# Side-chain replacements in a nanobody against an HxlR family regulator

The target is a DNA-binding HxlR family transcriptional regulator from Methanococcus maripaludis.

Target sequence: MILKLINKKHVKEILYLLNSADELYFAEICKNIPEAHNGSINRTLQELYDFKMVSKREEGTTKLSKTFYSISILGMESLKFYELEEKLEEKYCTNGPII

Starting nanobody, numbered sequentially along the chain: EVQLQASGGGLVQAGGSLRLSCAASGRTISSYTVAWFRQAPGKEREFVTAISNRDGSTSYTDSVKGRFTISRDNAKNTVYLEMNSLKPEDTAVYYCATIIIYGGSFEGGLIRAQYWGQGTQVTVSS

This is the structural model for those sequences.
């Protein structure tokens, strides 16, 4: 279920990160979410892949940086849920200017 | 991982022009959204301009619109900043970076730098 998945920890950060680049390998993703353990990021990336929100590409069989991730069309469209949430909260739940 | 090198700074008179270069190694520059930032003495580092990885669309802070142009040369793996009609207020150390845009677009999103290049000094004398 899309809403359940996109509300899981680190998913928002991962999707926006992948939306700002064509593809990133696993170590690059981990560097950009330093508060998360690599195993947690790896499991989350697998869930996103299984749901078709990200794609992955393997490069050879080397032990270094061998898996690249990119955001799919479904993943990009799913960002609209975060944008709508922000718009609704800003318009109807906040009474003052934001600084 | 991508490594960035900013260059092309120098001393120019007001009304003059400079072109800064942000050369990438390790990865292809066009795979990233790239931005220029600047930091004047005693001030916080501020956003200047960016070029999107997805469609090559550009954004500029208001104070540089019409004077500065960001561009990308994929064959040279380099992003450029052409600065025209320079003012003393443009004096700063200029940095290039890859950025993450949260919130969907340049105009509506928060920007976070991912990989930084070393800075290049631009000094505009009156």
């Amino acid at each position: 279920m899309i809403l359940k998945l996109i509300n899981k920890k680190h998913v928002k950060e991962i999707l926006y990160l992948l939306n700002s680049a064509d593809e990133l390998y696993f170590a690059e993703i981990c560097k950009n979410i330093p508060e998360a353990h690599n195993g947690s990021i790896n499991r989350t990336l697998q869930e996103l892949y299984d749901f078709k929100m990200v794609s992955k590409r393997e490069e050879g069989t080397t032990k270094l940086s061998k898996t690249f991730y990119s955001i799919s069309i479904l993943g990009m469209e799913s960002l609209k849920f975060y944008e709508l949430e922000e718009k609704l909260e800003e318009k109807y739940c906040t009474n003052g200017p934001i600084i | 991982e991508v490594q960035l090198q900013a260059s092309g700074g120098g001393l120019v008179q007001a009304g003059g022009s400079l072109r800064l270069s942000c050369a990438a190694s390790g990865r292809t520059i066009s795979s990233y959204t790239v931005a220029w930032f600047r930091q004047a003495p005693g001030k916080e580092r501020e956003f200047v301009t960016a070029i999107s990885n997805r469609d090559g669309s550009t954004s500029y802070t208001d104070s540089v619109k019409g004077r500065f142009t960001i561009s990308r040369d994929n064959a040279k793996n380099t992003v450029y900043l052409e600065m025209n009609s320079l003012k003393p207020e443009d004096t700063a150390v200029y940095y290039c970076a890859t950025i993450i845009i949260y919130g969907g677009s340049f105009e509506g999103g928060l920007i976070r730098a991912q990989y930084w290049g070393q800075g290049t000094q631009v000094t505009v004398s009156s």

All structures and binding changes described here are computational predictions, not experimental observations.

## N53R

The first trial puts arginine in place of the binder's Asn53, a CDR2 residue that rests against target Ala21 and hydrogen-bonds to Asp22. Predicted affinity is compromised, and the starting design remains the incumbent, the best design so far. The variant has no reliable modelled pose. Although arginine complements the charge of target Asp22, it may be too long for this site.

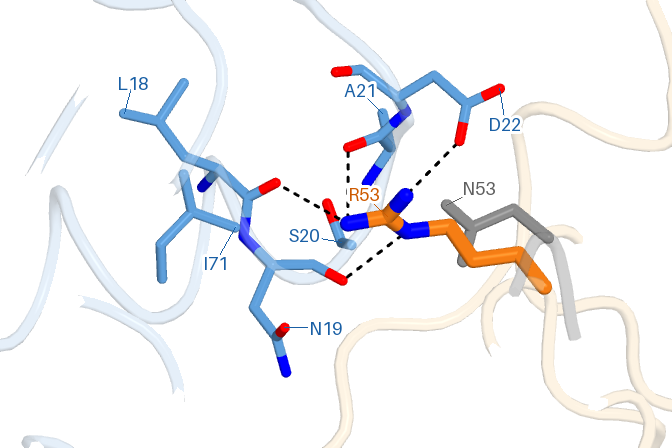
N53R beside target Asn19, Ser20, Ala21 and Asp22, with the old side chain gray, the new one orange and target residues blue. Throughout, dashed lines are the polar contacts of just the one model drawn; the description keeps to bonds found in a majority of the models.

## G103V

Valine replaces Gly103 in CDR3, whose backbone hydrogen-bonds to target Tyr16. Under G103V, the interface is expected to weaken, so glycine stays. The model cannot place this variant with confidence; a branched side chain may crowd the target or restrict the loop's conformation.

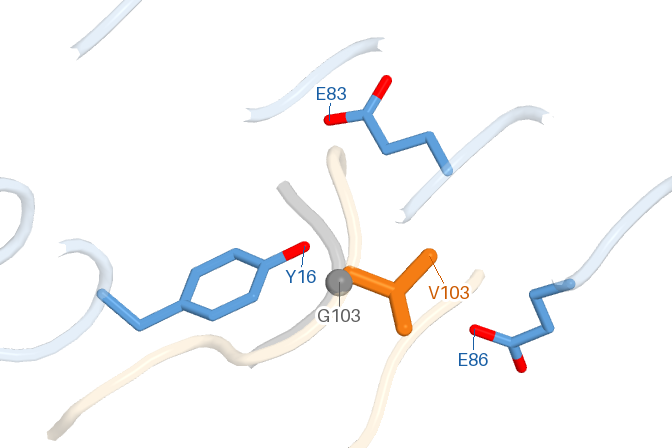
G103V near target Tyr16, Glu83 and Glu86.

## N53D and I100T

Binder Asn53, which contacts target Ala21 and Asp22, becomes aspartate, while binder Ile100, packed against target Leu17, Ser20 and Asn32, becomes threonine. The pair appears detrimental to predicted binding and is dropped. No dependable pose emerges. Repulsion from target Asp22 and lost hydrophobic packing are both plausible causes, which this trial cannot separate.

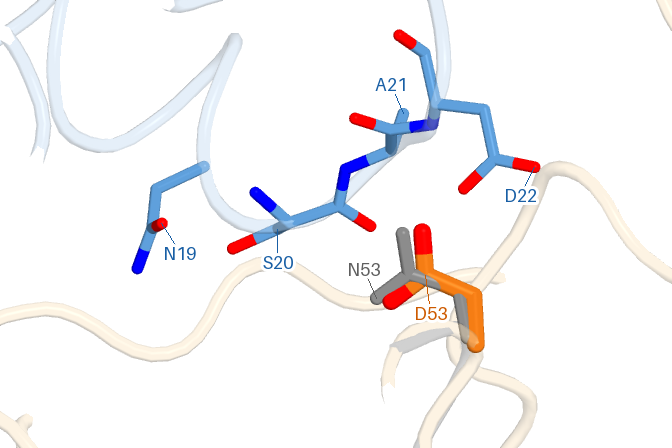
N53D laid onto the earlier design's pose, beside target Asn19 to Asp22.

## N53H and Y102F

Histidine now replaces binder Asn53 beside target Ala21 and Asp22, and phenylalanine replaces binder Tyr102, which lies against target Tyr16. The computed change in binding is an increase, and both replacements enter the incumbent.

His53 keeps the hydrogen bond to target Asp22, adds others to the backbone of Asn19 and Ala21, and covers Ser20 and Ala21. Binder Phe102 meets target Glu13 as well as Tyr16, while binder Arg54 loses its packing against target Asn19. A compact ring able to donate and accept hydrogen bonds plausibly suits this target loop, but neither replacement can be credited alone.

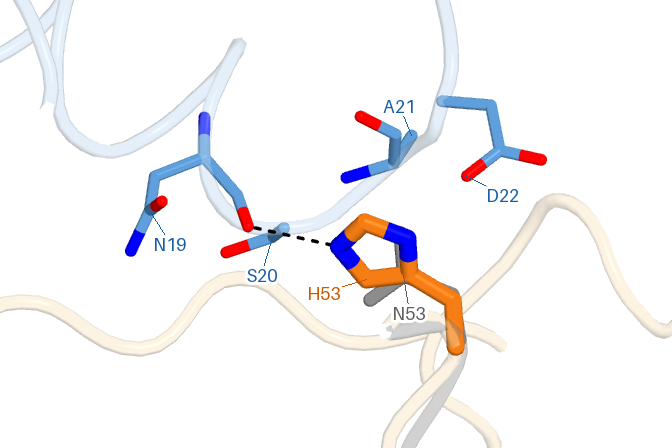
N53H with target Asn19, Ser20, Ala21 and Asp22.

## Q114L

Leucine replaces Gln114 in CDR3, which only grazes target Leu17, Leu24 and Asn32. Per the model, Q114L probably does not alter affinity, and it is not kept. Leucine settles against target Asn32, a polar partner that may offer little reward for a hydrocarbon side chain.

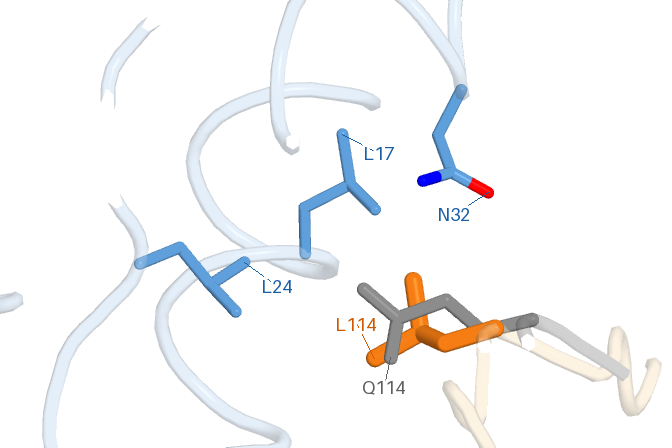
Q114L among target Leu17, Leu24 and Asn32.

## G103A

Binder Gly103, now only lightly touching target Tyr16 and Glu83, becomes alanine. G103A yields a binder predicted to grip the target about as firmly as the incumbent, which is retained. Alanine makes the same faint contacts, and binder Glu1 gains a salt bridge to target Lys31. There seems to be room for a methyl group, but little for it to do.

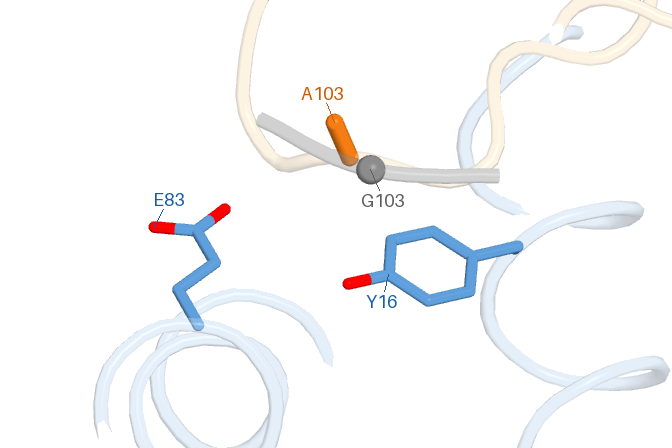
G103A beside target Tyr16 and Glu83.

## G103V with His53 and Phe102

Valine is tried again at binder Gly103, which skims target Tyr16 and Glu83. Affinity is predicted to be compromised, and glycine remains. Valine also approaches target Glu86, but all its contacts are marginal. Since alanine is tolerated, the likely cost is valine's bulk or branching, with no packing to repay it.

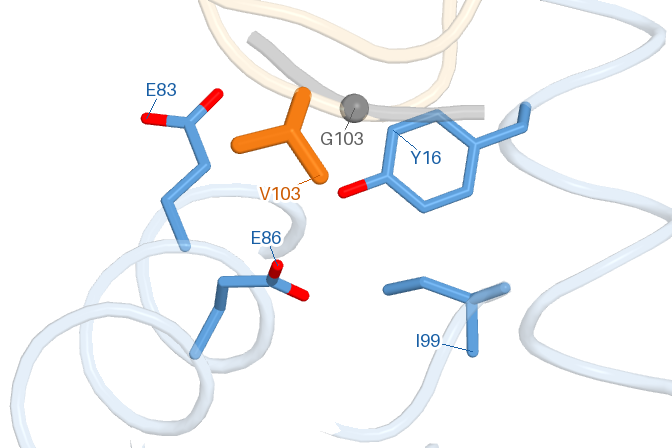
G103V with target Tyr16, Glu83, Glu86 and Ile99.

## S30N and S31W

In CDR1, Ser30 becomes asparagine and Ser31 becomes tryptophan. The former scarcely reaches target Asp22, whereas the latter fits against it and hydrogen-bonds to both its backbone and its side chain. Under these replacements, the modelled interface becomes much weaker, and the incumbent stands. The pose is uncertain. Tryptophan may not fit where serine sits so closely, although S30N could contribute.

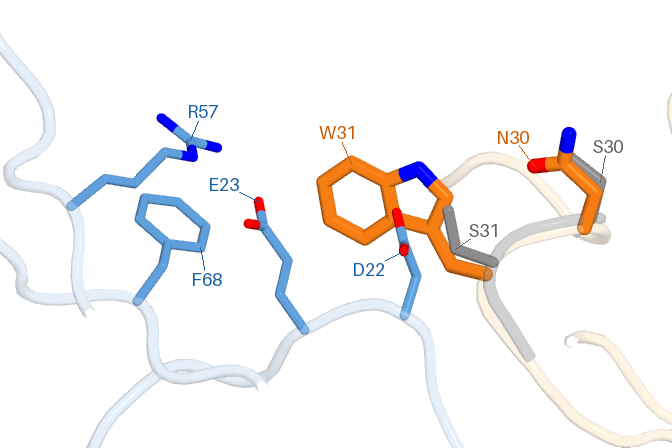
S31W and S30N near target Asp22, Glu23, Arg57 and Phe68.

## S31R and F102I

Arginine replaces binder Ser31, the hydrogen-bonding partner of target Asp22, and isoleucine replaces binder Phe102, which lies against target Glu13 and Tyr16. The combination appears severely detrimental to predicted binding and is discarded. With no trustworthy pose, the cause remains open: arginine may disrupt serine's close fit, the loss of the aromatic ring may matter, or both.

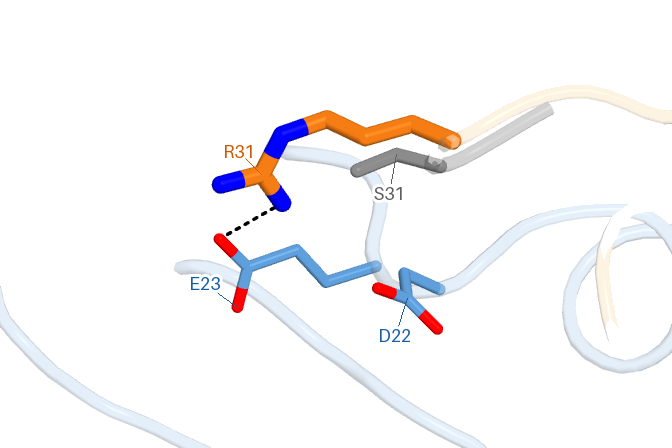
S31R beside target Asp22 and Glu23.

## Y32F

This replacement removes the hydroxyl of Tyr32 in CDR1, which hydrogen-bonds to target Glu28. Computed binding increases, and Phe32 is carried forward. The hydrogen bond is gone, and the ring now rests on target Ala21. Nonpolar packing may be worth more here than a bond for which both partners must shed water.

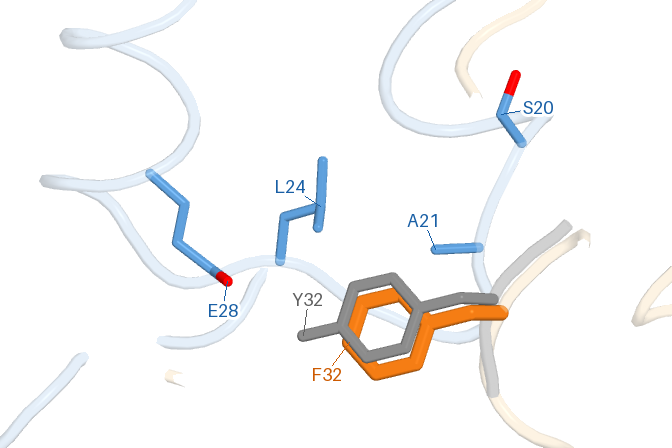
Y32F among target Ser20, Ala21, Leu24 and Glu28.

## G104L

Leucine replaces Gly104 in CDR3, which makes only glancing contact with target Tyr16 and Glu83. Per the model, G104L probably boosts affinity, and it joins the incumbent. The new side chain lies against target Leu79, Lys80 and Glu83, presumably covering helical surface that glycine leaves exposed.

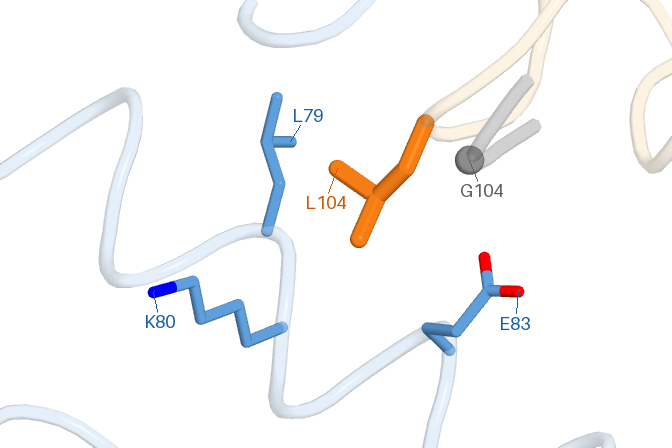
G104L with target Leu79, Lys80 and Glu83.

## T33N

Asparagine replaces Thr33 in CDR1, whose backbone and side chain both hydrogen-bond to the backbone of target Ser20. The resulting binder is expected to hold the target about as firmly as the incumbent, so threonine stays. Asn33 packs against target Ser20 and keeps the side-chain bond, but loses the one between backbones; binder Leu104 also loses its packing on target Lys80. These changes may cancel.

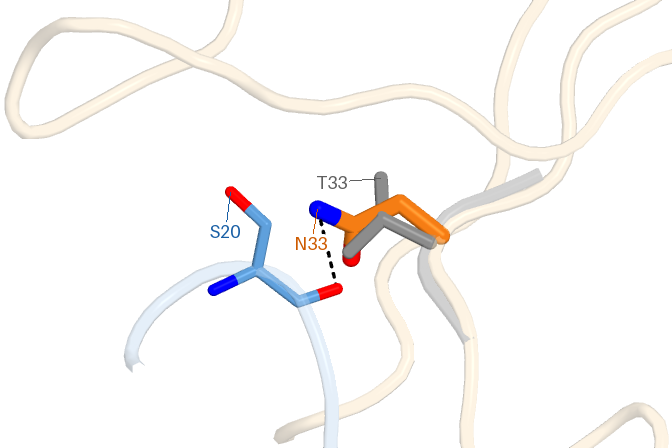
T33N beside target Ser20.

## I100W

Tryptophan replaces Ile100 in CDR3, which contacts target Leu17, Ser20 and Asn32. Predicted affinity is essentially unaltered, and the incumbent stands.

The indole lies against target Glu13, Tyr16 and Leu17. Binder Phe102, Leu104 and Gln114 gain contacts with target Lys12, Tyr16 and Lys31, respectively, while binder Phe32, Leu104 and Arg112 lose theirs with target Ala21, Lys80 and Asn32. In this background, the larger ring seems to redistribute contacts without net benefit.

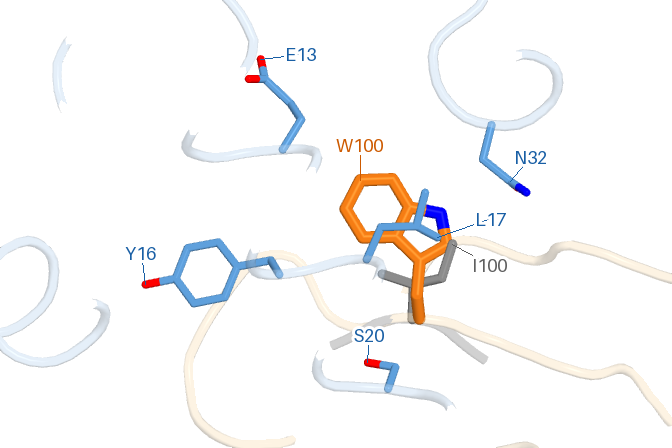
I100W among target Glu13, Tyr16, Leu17, Ser20 and Asn32.

## F102I

Binder Phe102, packed against target Tyr16, becomes isoleucine, this time alone. Under F102I, the interface is predicted to weaken, and phenylalanine is retained. Isoleucine still meets target Tyr16, so the contacts alone do not explain the loss. A flat aromatic ring may match the tyrosine better than a branched aliphatic group does.

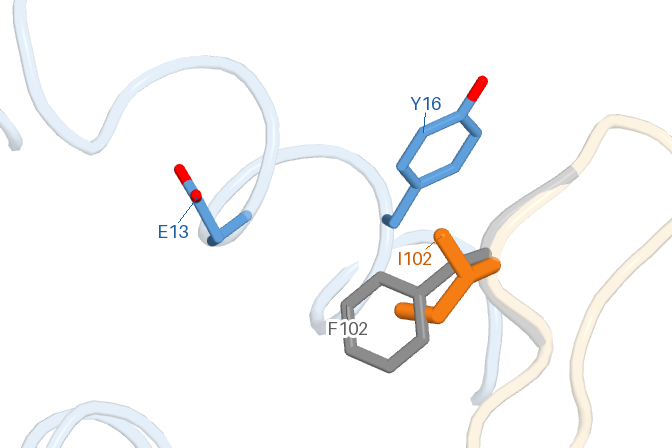
F102I beside target Glu13 and Tyr16.

## T33N and L104Q

Binder Thr33, bonded to target Ser20, becomes asparagine, and binder Leu104, lying on target Leu79, Lys80 and Glu83, becomes glutamine. The pair appears inconsequential for predicted binding and is not adopted. Asn33 preserves the hydrogen bonds and adds packing on target Ser20, while binder Gln104 packs only against target Glu83. Because T33N alone is neutral, glutamine seems an adequate substitute for leucine, suggesting that position 104 need not be hydrophobic.

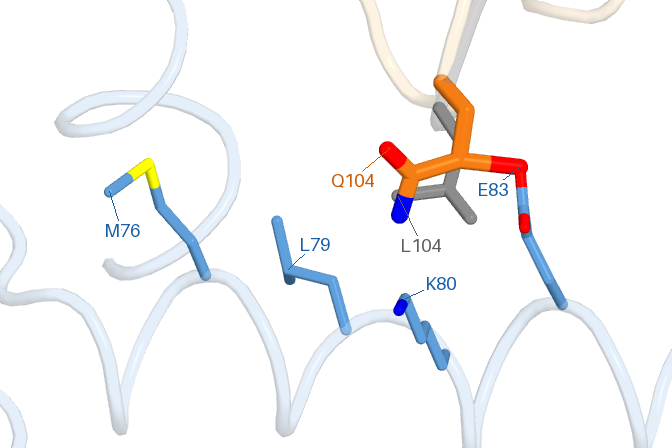
L104Q near target Met76, Leu79, Lys80 and Glu83.

## H53E

Glutamate replaces binder His53, which hydrogen-bonds to target Asn19, Ala21 and Asp22 and rests against Ser20 and Ala21. The computed change in binding is a large decrease, so histidine stays.

Glu53 presses its negative charge against target Asp22, and histidine's hydrogen bonds disappear. Binder Ser31 also loses its packing and side-chain bond to that aspartate. New bonds from binder Arg54 to the backbone of target Leu18 and Ala21 evidently do not compensate. Charge repulsion probably disturbs CDR1 as well as CDR2.

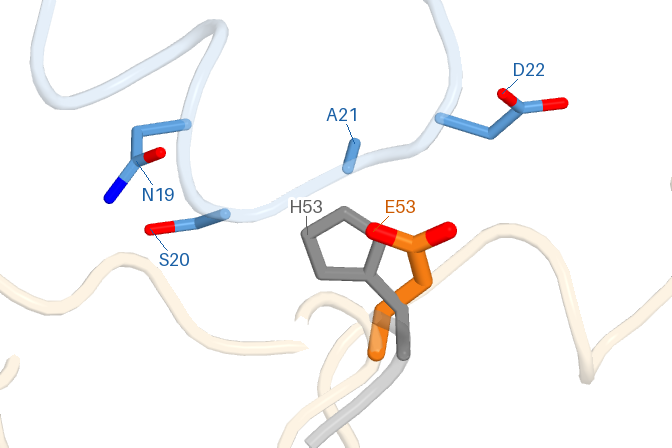
H53E with target Asn19, Ser20, Ala21 and Asp22.

## T33N and Q114M

Asparagine again replaces binder Thr33 at target Ser20, while methionine replaces binder Gln114, which brushes target Leu24, Glu28 and Asn32. Per the model, the pair probably raises affinity, and both are carried forward.

Asn33 keeps the hydrogen bonds to target Ser20 and packs against it. Binder Met114 reaches target Leu24, while binder Leu104 loses its packing on target Lys80. Since T33N alone is neutral in the same incumbent, the gain points to methionine, possibly in cooperation with asparagine. Its flexible chain may reach a hydrophobic partner that leucine, in an earlier background, does not.

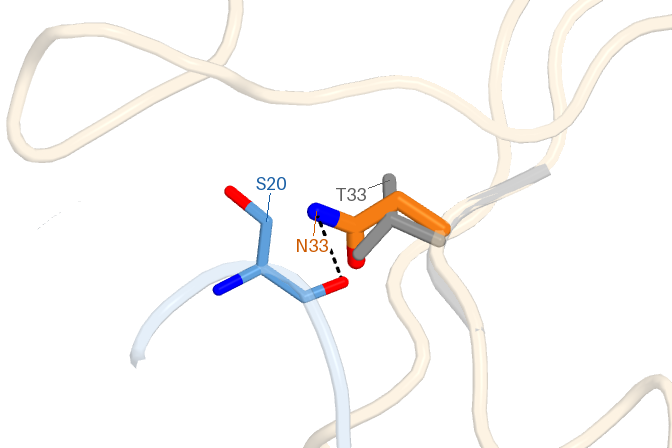
T33N next to target Ser20.

## I100W with Asn33 and Met114

Tryptophan is tried again at binder Ile100, which still contacts target Leu17, Ser20 and Asn32. Predicted affinity is improved, and the variant becomes the incumbent.

Trp100 lies against target Tyr16 and Leu17. Binder Phe102 gains packing on target Lys12 and Glu13, and binder Leu104 on target Tyr16, although binder Asn33 and Arg112 lose side-chain bonds to the backbone of target Ser20 and Asn32, respectively. Unlike in the earlier I100W trial, binder Phe32 stays on target Ala21. The replacements at 33 and 114 may allow the indole to fit at less cost elsewhere.

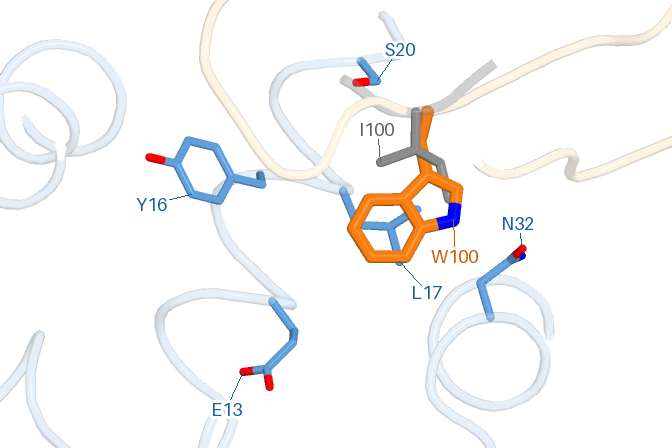
I100W with target Glu13, Tyr16, Leu17, Ser20 and Asn32.

## H53N and L104G

Binder His53, engaged with target Asn19 through Asp22, reverts to asparagine, and binder Leu104, against target Tyr16, Leu79 and Glu83, reverts to glycine. This yields a binder predicted to grip less firmly than the incumbent, which is kept.

Asn53 retains only a hydrogen bond to target Asp22, and binder Gly104 hardly reaches target Tyr16 and Glu83. Binder Asn33 gains a bond to target Ser20, and binder Arg54 gains bonds to the backbone of target Leu18 and Ala21. The contacts lost at either reverted position could account for the decline.

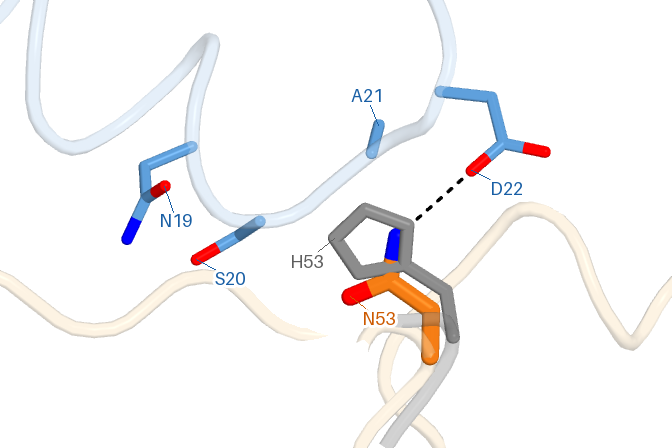
H53N beside target Asn19, Ser20, Ala21 and Asp22.

## The resulting design and what the predictions favor

The best design carries Y32F, T33N, N53H, I100W, Y102F, G104L and Q114M. It is predicted to bind far better than the starting nanobody, and its interface is modelled with confidence.

Final sequence: EVQLQASGGGLVQAGGSLRLSCAASGRTISSFNVAWFRQAPGKEREFVTAISHRDGSTSYTDSVKGRFTISRDNAKNTVYLEMNSLKPEDTAVYYCATIWIFGLSFEGGLIRAMYWGQGTQVTVSS

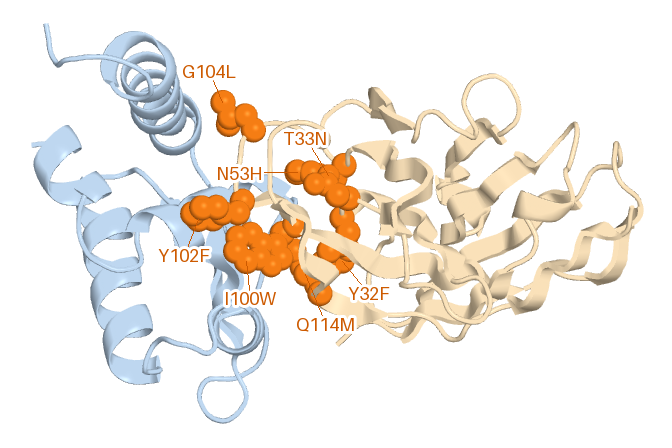
The final complex, with the target pale blue, the binder pale orange and side chains that differ from the start as orange spheres.

Along target Asn19 to Asp22, the predictions favor close hydrogen bonding, much of it to the backbone. The binder supplies this through a small serine at 31, histidine at 53, Arg54 and the backbone of residues 33 and 101, with a nonpolar ring at 32 covering target Ala21. Binder Arg27 and Tyr115 engage target Glu28, although no trial tests them.

On the target's helices and neighboring Leu24, the predictions favor larger packing groups. These are an aromatic ring at binder position 102 against target Tyr16, leucine or apparently glutamine at 104 toward target Glu83, and methionine at 114 against target Leu24. Tryptophan is preferred at binder position 100 once Asn33 and Met114 are present.

In the binder, the predictions argue against glutamate or arginine at 53, isoleucine at 102 and valine at 103, where glycine or alanine fits. Bulky residues at 31 also look unfavorable, though that evidence comes only from paired replacements.